A leucine on one helix of the target sat at the heart of this site, surrounded by side chains from the binder's sheet. The target was a LacI/GalR-like sensor domain-containing transcriptional regulator, possibly just one domain of it, and the binder was a 70-residue minibinder. Every structure and every shift in binding described here was computed, and none was measured.

Target sequence: MFSVIKHLKDSGAKTIGVVTSKETELTSMLRLKETEEACRFYDVCLPRKLIVEGEHSISGGAEAVETLLASNLFPDALVCFSDLLSVGAIKQLKDQGIGVPEDVLVTGFDDTPFAELFRPSLTTVRQPVERMARTAVSMLLEASSSVSHYRLPGRLIRRESTLLEASYQD

Starting binder sequence: SNLRFLGRARIPIRDKGRDYVIIVETFRTEEGRTLIVPRLYRPGARDALNRVDMLSNADGSWDFTLHKLQ

Predicted starting complex, target first:
Amino acid sequence: MFSVIKHLKDSGAKTIGVVTSKETELTSMLRLKETEEACRFYDVCLPRKLIVEGEHSISGGAEAVETLLASNLFPDALVCFSDLLSVGAIKQLKDQGIGVPEDVLVTGFDDTPFAELFRPSLTTVRQPVERMARTAVSMLLEASSSVSHYRLPGRLIRRESTLLEASYQD
Amino acid sequence: SNLRFLGRARIPIRDKGRDYVIIVETFRTEEGRTLIVPRLYRPGARDALNRVDMLSNADGSWDFTLHKLQ
Repeated sequence: MFSVIKHLKDSGAKTIGVVTSKETELTSMLRLKETEEACRFYDVCLPRKLIVEGEHSISGGAEAVETLLASNLFPDALVCFSDLLSVGAIKQLKDQGIGVPEDVLVTGFDDTPFAELFRPSLTTVRQPVERMARTAVSMLLEASSSVSHYRLPGRLIRRESTLLEASYQD
Repeated sequence: SNLRFLGRARIPIRDKGRDYVIIVETFRTEEGRTLIVPRLYRPGARDALNRVDMLSNADGSWDFTLHKLQ
């Protein structure tokens, strides 16, 4: 979550909201804790009333945004804890006349095939599958010279849902 | 505590002139995380030489834990 929040801060976001999911409650709790830590580190505001929950689906993401918009407090960016939630969120924002990325930046999580195919294309976190395989094989074959524990980080993939370009070219 | 089995794969490999087999098993934890467990075998062996537990984290990172079994 630190790379996500840094990217949003660097893109001009001051206040963010979160769209979380019931169906991954422990994972969602850990991800939210890390998001809060990253927001404190980068001096970005995350108001509690902009933390909304939905079912892990496109319609769940849309309903969560509907709830968020009823609060009369609008974030500069919306951090969705999955790509499915973010697709639903973007759809609902568009239906309300709110542009992405023009009015609100949106990020997802997973880097599913959908992230590249939607418009706007989705900024999201990619899991390092190829490096996972190479690392595991190396640890198995070279066990006597390998560390007993290793963490491989995810990678932020930047796309259109957080890219503000139009005013730059004027 | 209970793991849901998702699949198994057998991968023959050759390293430094020796043949091995890796058996990869994939599970879902009760917390919704993915656990991938490759085990290294000599051909025809009953017991694995080594195992790595690959556990997904909420931030998209993965924790690898090596277990030397022999």

That leucine, Leu140, lay against the binder's Ile22, Pro38, Leu40, Asn50 and Val52. Nearby, the binder's fifth strand ran alongside a target strand, with Trp62, Phe64 and Leu66 making backbone hydrogen bonds to the target's Leu152, Tyr150 and Ser148. Their side chains reached toward the helix, while the binder's Ser61 and Asp63 faced the target's Arg151. Each candidate was made from the current lead and compared with it, beginning with this design.

Ser61Met + Phe64Val ranked worse. Both positions lay on the fifth strand, where Ser61 had rested against the target's Arg151 and Pro153, and Phe64 had filled a pocket lined by Met132, Thr135, Ala136, Met139, Tyr150 and Leu152. Valine may have been too short for that pocket, but the candidate could not be placed reliably, and neither change was tested alone.

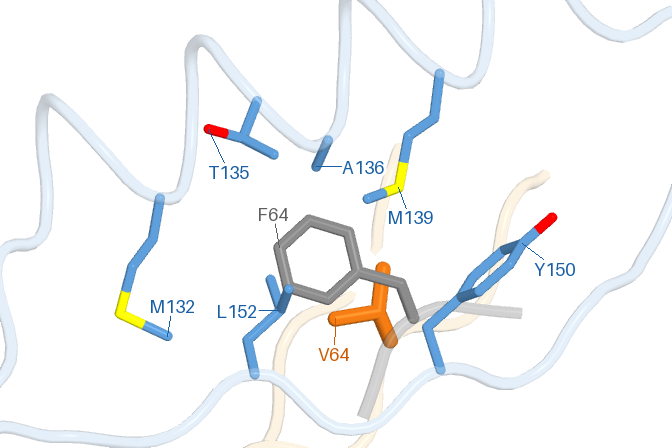
Phe64Val among the target's Met132, Thr135, Ala136, Met139, Tyr150 and Leu152, with the old side chain gray, the new one orange and target residues blue. Only one of the repeated predictions is pictured each time, with dashes for its possible hydrogen bonds; the text follows the consensus of the predictions, so the two can differ.

Ile22Thr + Ser61Thr lowered the predicted affinity. Ile22, on the binder's second strand, had helped cover the target's Leu140, a job for which a smaller, more polar threonine seemed less suited. The other threonine added a branch beside the target's Pro153. With no dependable model of the complex, either explanation remained tentative.

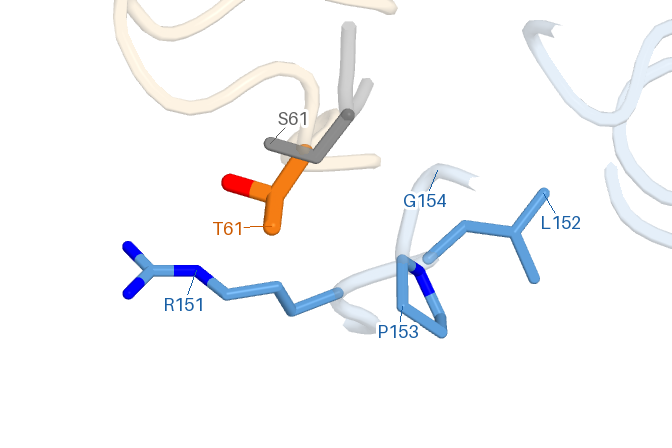
Ser61Thr beside the target's Arg151, Leu152, Pro153 and Gly154.

Ser61Lys + Phe64Trp was expected to hurt binding. Lysine would bring a positive charge next to the target's Arg151, and tryptophan would need more room in the pocket than phenylalanine had. Repulsion and crowding were both plausible, though the bound arrangement was too uncertain to show either.

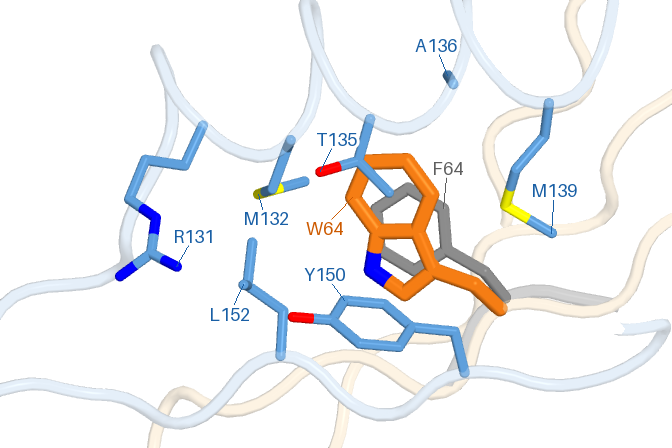
Phe64Trp, overlaid on the earlier design's pose, with target residues including Met132, Thr135, Met139 and Tyr150.

With Ser61Val + Lys68Ser, the candidate ranked worse. Lys68, at the far end of the fifth strand, had leaned on the target's Ala143 and hydrogen-bonded to its backbone. Serine probably could not reach that far, and valine removed the hydroxyl at binder position 61. No trustworthy placement emerged to separate these effects.

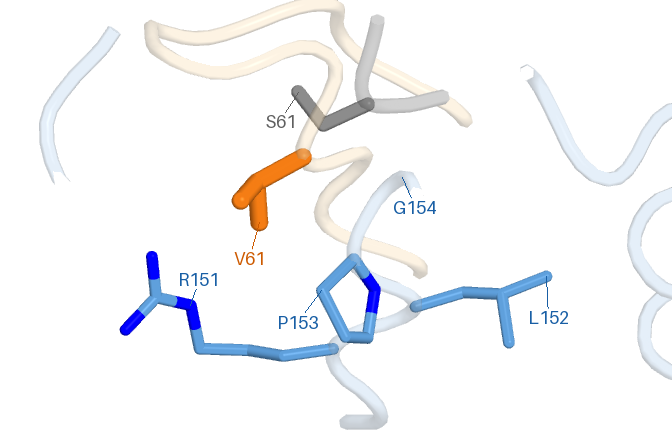
Ser61Val with the target's stretch from Arg151 to Gly154.

Val52Pro + Gly60Pro gave a far lower predicted affinity. Val52, on the fourth strand, had touched the target's Leu140, while Gly60, at the start of the fifth, had only grazed target residues such as Phe109 and Gln127. Proline lacks a backbone NH and restricts the chain's shape, so the changes may have disturbed the binder's own sheet. How this candidate would sit on the target was unresolved.

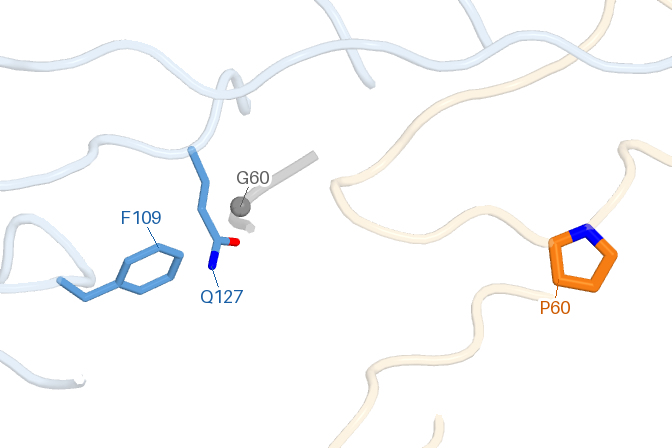
Gly60Pro, overlaid on the earlier design's pose, near the target's Phe109 and Gln127.

Phe64Leu ranked better and became the current lead. Leucine kept the backbone hydrogen bond to the target's Tyr150 and still nestled against Thr135, Ala136, Met139 and Leu152, although in this model it gave up the ring's packing against Met132 and Tyr150. The gain therefore suggested a better fit: a flexible aliphatic side chain may have settled between helix and strand more easily than a rigid ring.

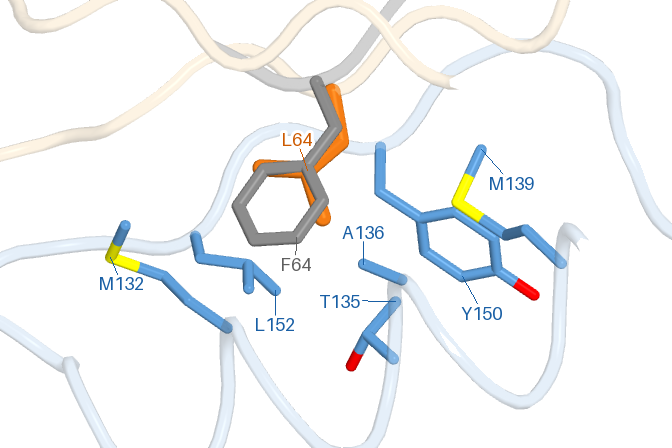
Phe64Leu among the target's Met132, Thr135, Ala136, Met139, Tyr150 and Leu152.

Arg18Glu + Asp63Glu raised the predicted affinity, and both changes joined Leu64 in the current lead. Glu63 preserved the hydrogen bond to the target's His149 and the salt bridge to Arg151, and its longer side chain also lay along that arginine. Position 18, on the binder's second strand, had no lasting contact with the target before or after. The contacts pointed toward Glu63, but an effect of position 18 on charge or folding could not be excluded.

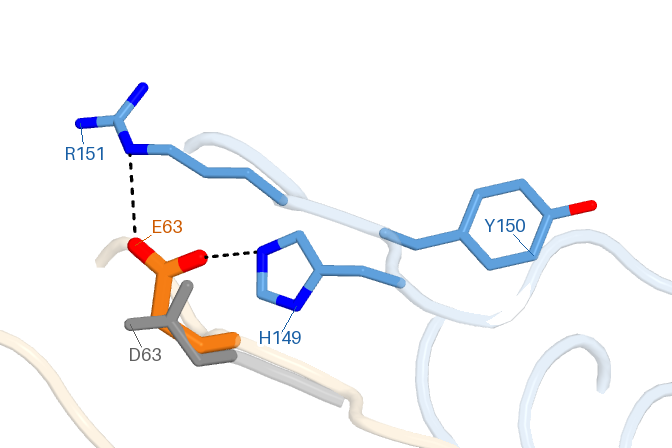
Asp63Glu beside the target's His149, Tyr150 and Arg151.

Ser61Phe was expected to hurt. In the current lead, the serine hydrogen-bonded to the target's Arg151, whereas phenylalanine could only lie against Arg151 and Pro153. The binder's Asp59 also lost a salt bridge to Arg151, and Glu63 lost both its packing there and its hydrogen bond to the target's His149. The ring apparently upset a polar network, and a new backbone bond from the binder's Gly60 to the target's Gly154 did not compensate.

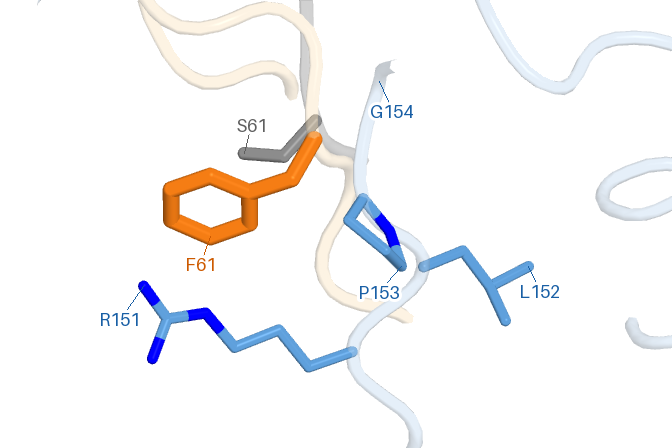
Ser61Phe next to the target's Arg151, Leu152, Pro153 and Gly154.

Asn57Gly left the ranking essentially unchanged and was not kept. This fourth-strand asparagine had only brushed the target's Arg151, and glycine made no persistent contact, so there seemed little to lose. A hydrogen bond appeared between the binder's Arg28 and the target's Thr27, with no evident net benefit.

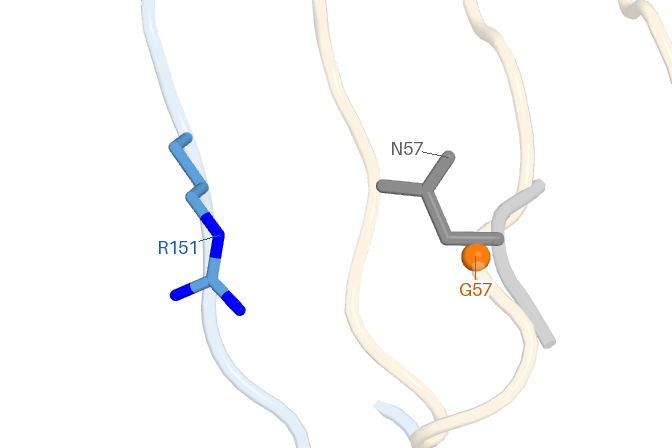
Asn57Gly near the target's Arg151.

Asp59Phe + Ser61Arg ranked far worse. Asp59, in the loop before the fifth strand, and Ser61 had both held the target's Arg151, by a salt bridge and a hydrogen bond respectively. The changes removed both partners and put a positive charge nearby. That probably outweighed any relief of the repulsion between Asp59 and the target's Glu34, though no reliable structure was available to confirm it.

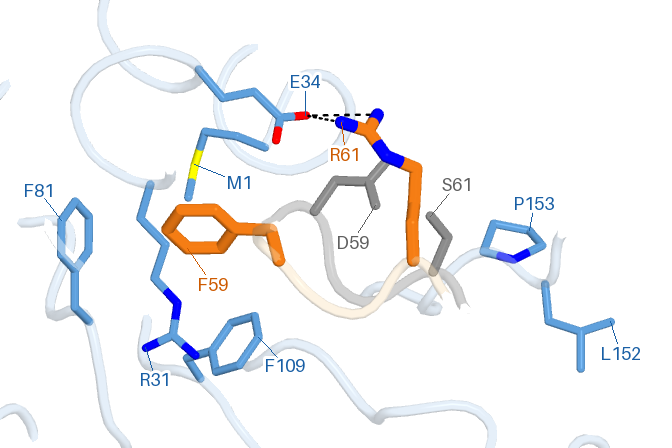
Asp59Phe + Ser61Arg with target residues including Arg31, Glu34, Phe109 and Pro153.

For Arg51Tyr + Glu63Trp, predicted affinity was lower. Tryptophan spread over the target's His149, Tyr150 and Arg151 but gave up the glutamate's hydrogen bond and salt bridge, and a bond from the binder's Leu64 backbone to His149 disappeared too. Position 51, on the fourth strand, stayed at the fringe of the target's Leu140. The lost polar contacts were the likelier cause, although the changes were not separated.

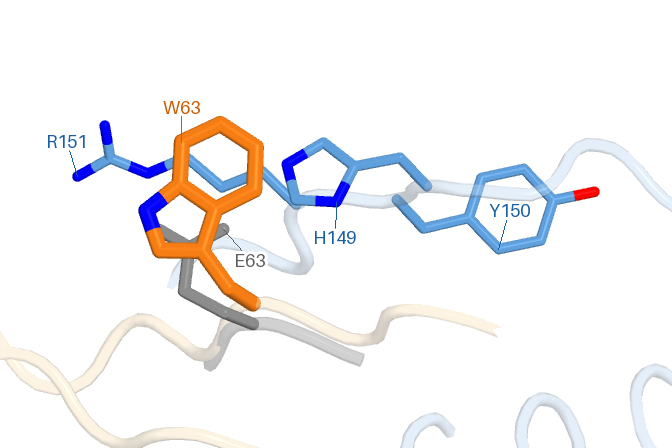
Glu63Trp against the target's His149, Tyr150 and Arg151.

Glu63Asp + Leu64Phe, which restored two starting residues, ranked worse. Aspartate kept its salt bridge but no longer lay along the target's Arg151, and phenylalanine again touched Tyr150. Elsewhere, the binder's Val52, Asp59 and Trp62 lost contacts with the target's Met139, Arg151 and Pro128 respectively. This suggested that Glu63 and Leu64, taken together, helped their neighbours settle onto the target.

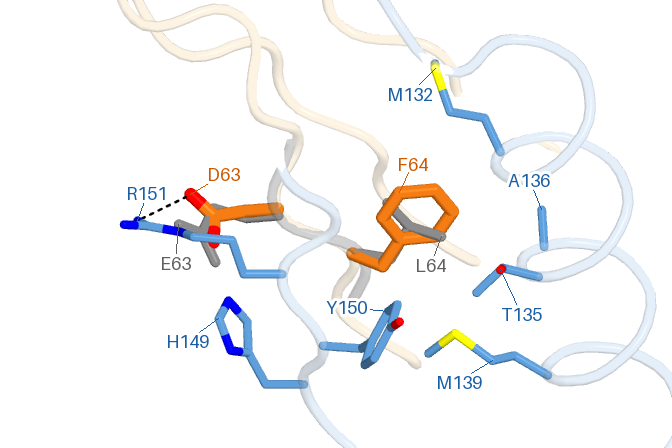
Glu63Asp + Leu64Phe with target residues including Met132, Met139, His149, Tyr150 and Arg151.

Glu30Met + Leu64Tyr was expected to hurt badly. Position 30, in a binder loop, lost only a faint contact with the target's Leu26. Tyrosine occupied the pocket and hydrogen-bonded to the backbone of the target's Met132, but the binder's Val52 and Trp62 came away from the target's Met139 and Pro128. The same losses had accompanied the return of phenylalanine, so a ring at position 64 may have wedged the surfaces apart.

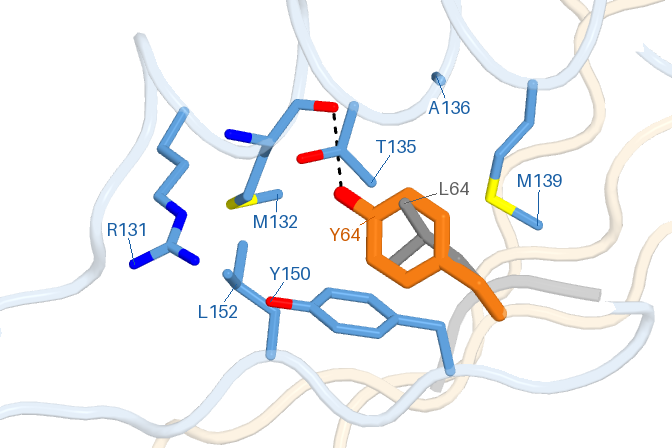
Leu64Tyr among target residues including Arg131, Met132, Met139 and Tyr150.

Lys16Arg made no appreciable difference to predicted affinity, and the current lead kept its lysine. That loop residue had formed a salt bridge with the target's Glu142, which arginine only skimmed. The binder's Ala58 also stopped packing against the target's Arg31. Neither loss seemed costly, perhaps in part because a positive charge remained near Glu142.

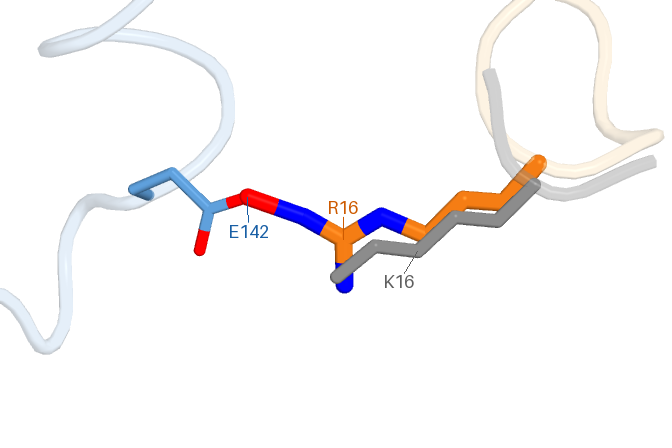
Lys16Arg near the target's Glu142.

Gly60Gln ranked worse. Where glycine had made only glancing contacts, glutamine pressed against the target's Phe109, Val125 and Gln127 and hydrogen-bonded to Asp110 and Gln127. These added contacts did not explain the result. One possibility was that the entry to the fifth strand needed a backbone shape that glycine adopts more easily than other residues.

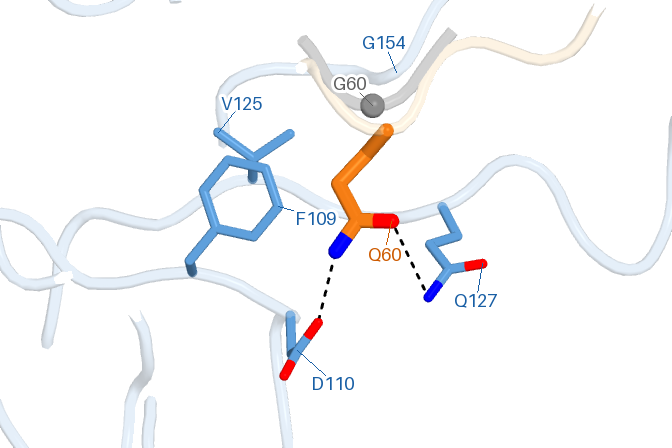
Gly60Gln with the target's Phe109, Asp110, Val125, Gln127 and Gly154.

After Asp15Phe + Ile22Tyr, predicted affinity was far lower. Phenylalanine, on the first strand, kept contact with the target's Leu141 and removed a negative charge near Glu142, while tyrosine reached past the target's Leu140 to Val137. However, the binder's Ile13 and Met54 lost their hold on the target's Leu141 and Ala136. The added bulk may have kept the sheet from lying closely against the helix.

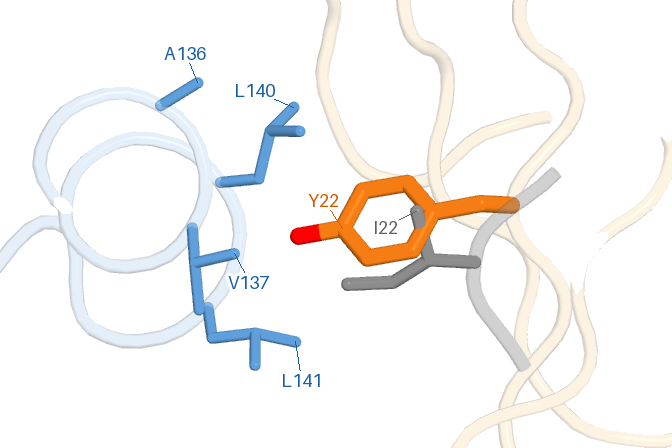
Ile22Tyr beside the target's Ala136, Val137, Leu140 and Leu141.

Ala58Asn was expected to hurt. This loop alanine had been tucked against the target's Leu30 and Arg31. Asparagine kept the Leu30 contact and the backbone hydrogen bond to Arg31 but lost the packing against that arginine, suggesting that a small nonpolar side chain suited the spot better than a larger amide.

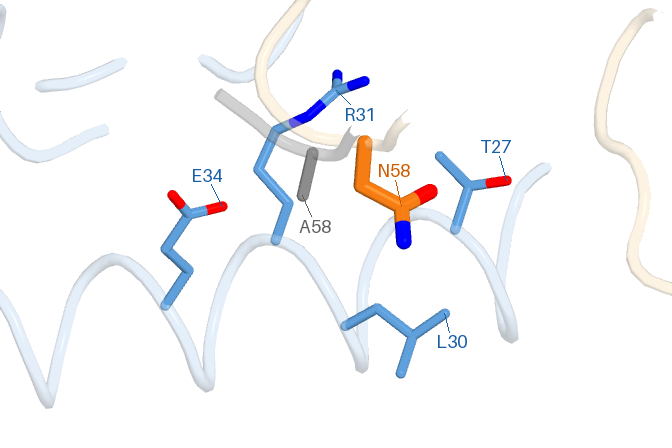
Ala58Asn with the target's Thr27, Leu30, Arg31 and Glu34.

Gly60Ser + Leu64Tyr ranked far worse. Serine met the target's Phe109, and tyrosine again bonded to the backbone of Met132. Meanwhile, the binder's Val52 and Met54 parted from the target's Met139 and Ala136, and Trp62 lost its hydrogen bond to the target's Gln127. The result fitted the earlier difficulties with a side chain at position 60 and a ring at 64, without showing how much each contributed.

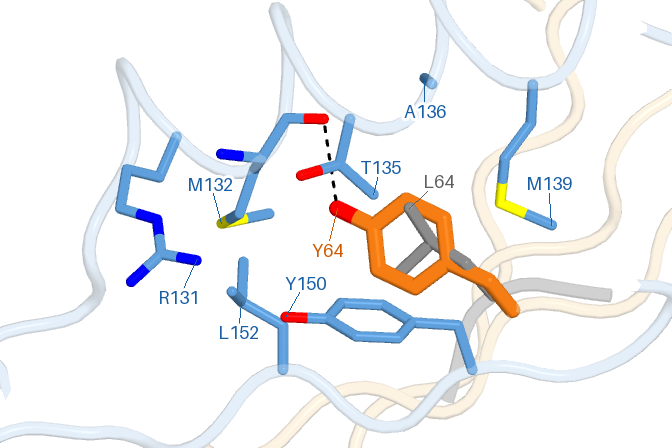
Leu64Tyr with target residues including Met132, Thr135, Ala136 and Met139.

Asp15Arg + Arg28Ile gave a far higher predicted affinity, and both changes were carried forward. Arg15 still lay on the target's Leu141, but it replaced a like-charge pairing with Glu142 by a salt bridge. Position 28, on the second strand, merely traded a light contact with the target's Thr27 for one with Leu26. The gain came even though the binder's Ile13 and Tyr20 left Leu141 and Ala58 stopped packing against the target's Arg31. Charge reversal offered the clearest explanation, but neither change was tested alone.

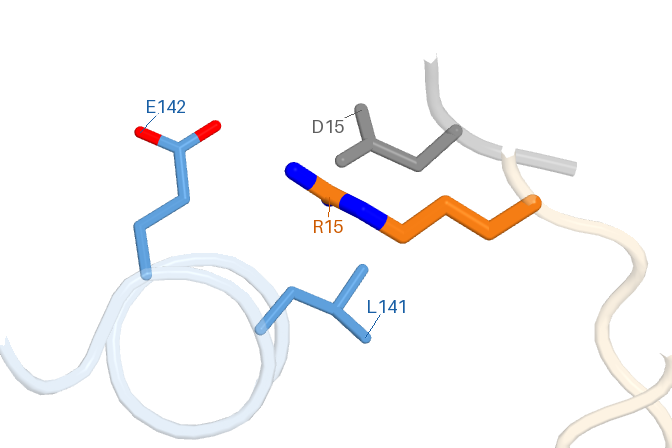
Asp15Arg beside the target's Leu141 and Glu142.

That candidate was the best overall, carrying Asp15Arg + Arg18Glu + Arg28Ile + Asp63Glu + Phe64Leu. It ranked far better than the starting design, and its interface was predicted with confidence.

Final binder sequence: SNLRFLGRARIPIRRKGEDYVIIVETFITEEGRTLIVPRLYRPGARDALNRVDMLSNADGSWELTLHKLQ

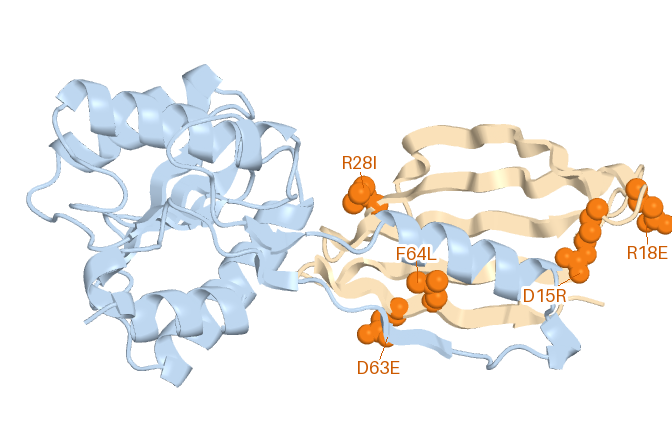
The whole final complex, with the target pale blue, the binder pale orange and the side chains that differ from the start shown as orange spheres.

The predictions favored a binder that paired one strand with the target's Ser148 to Leu152 and covered the adjacent helix with mostly nonpolar side chains. The binder's Trp62, Leu64 and Leu66 carried the pairing, Ile22, Pro38, Leu40, Asn50 and Val52 enclosed the target's Leu140, and Met54 covered its Met132 and Ala136. Many of these were never varied, so their roles rested on modelled contacts. The clearest preference was for leucine over phenylalanine at binder position 64, and candidates with valine, tryptophan or tyrosine there all ranked lower, each alongside another change.

Around that core, the predictions favored complementary polar groups: Asp59, a small hydrogen-bonding Ser61 and Glu63 around the target's Arg151, and probably a positive residue at binder position 15 facing the target's Glu142. They also favored keeping alanine at 58 and glycine at 60. The things to avoid appeared to be prolines in the strands, extra aromatic bulk against the helix, and replacement of Arg151's polar partners by bulky or positive residues, even where the new side chain made contacts of its own.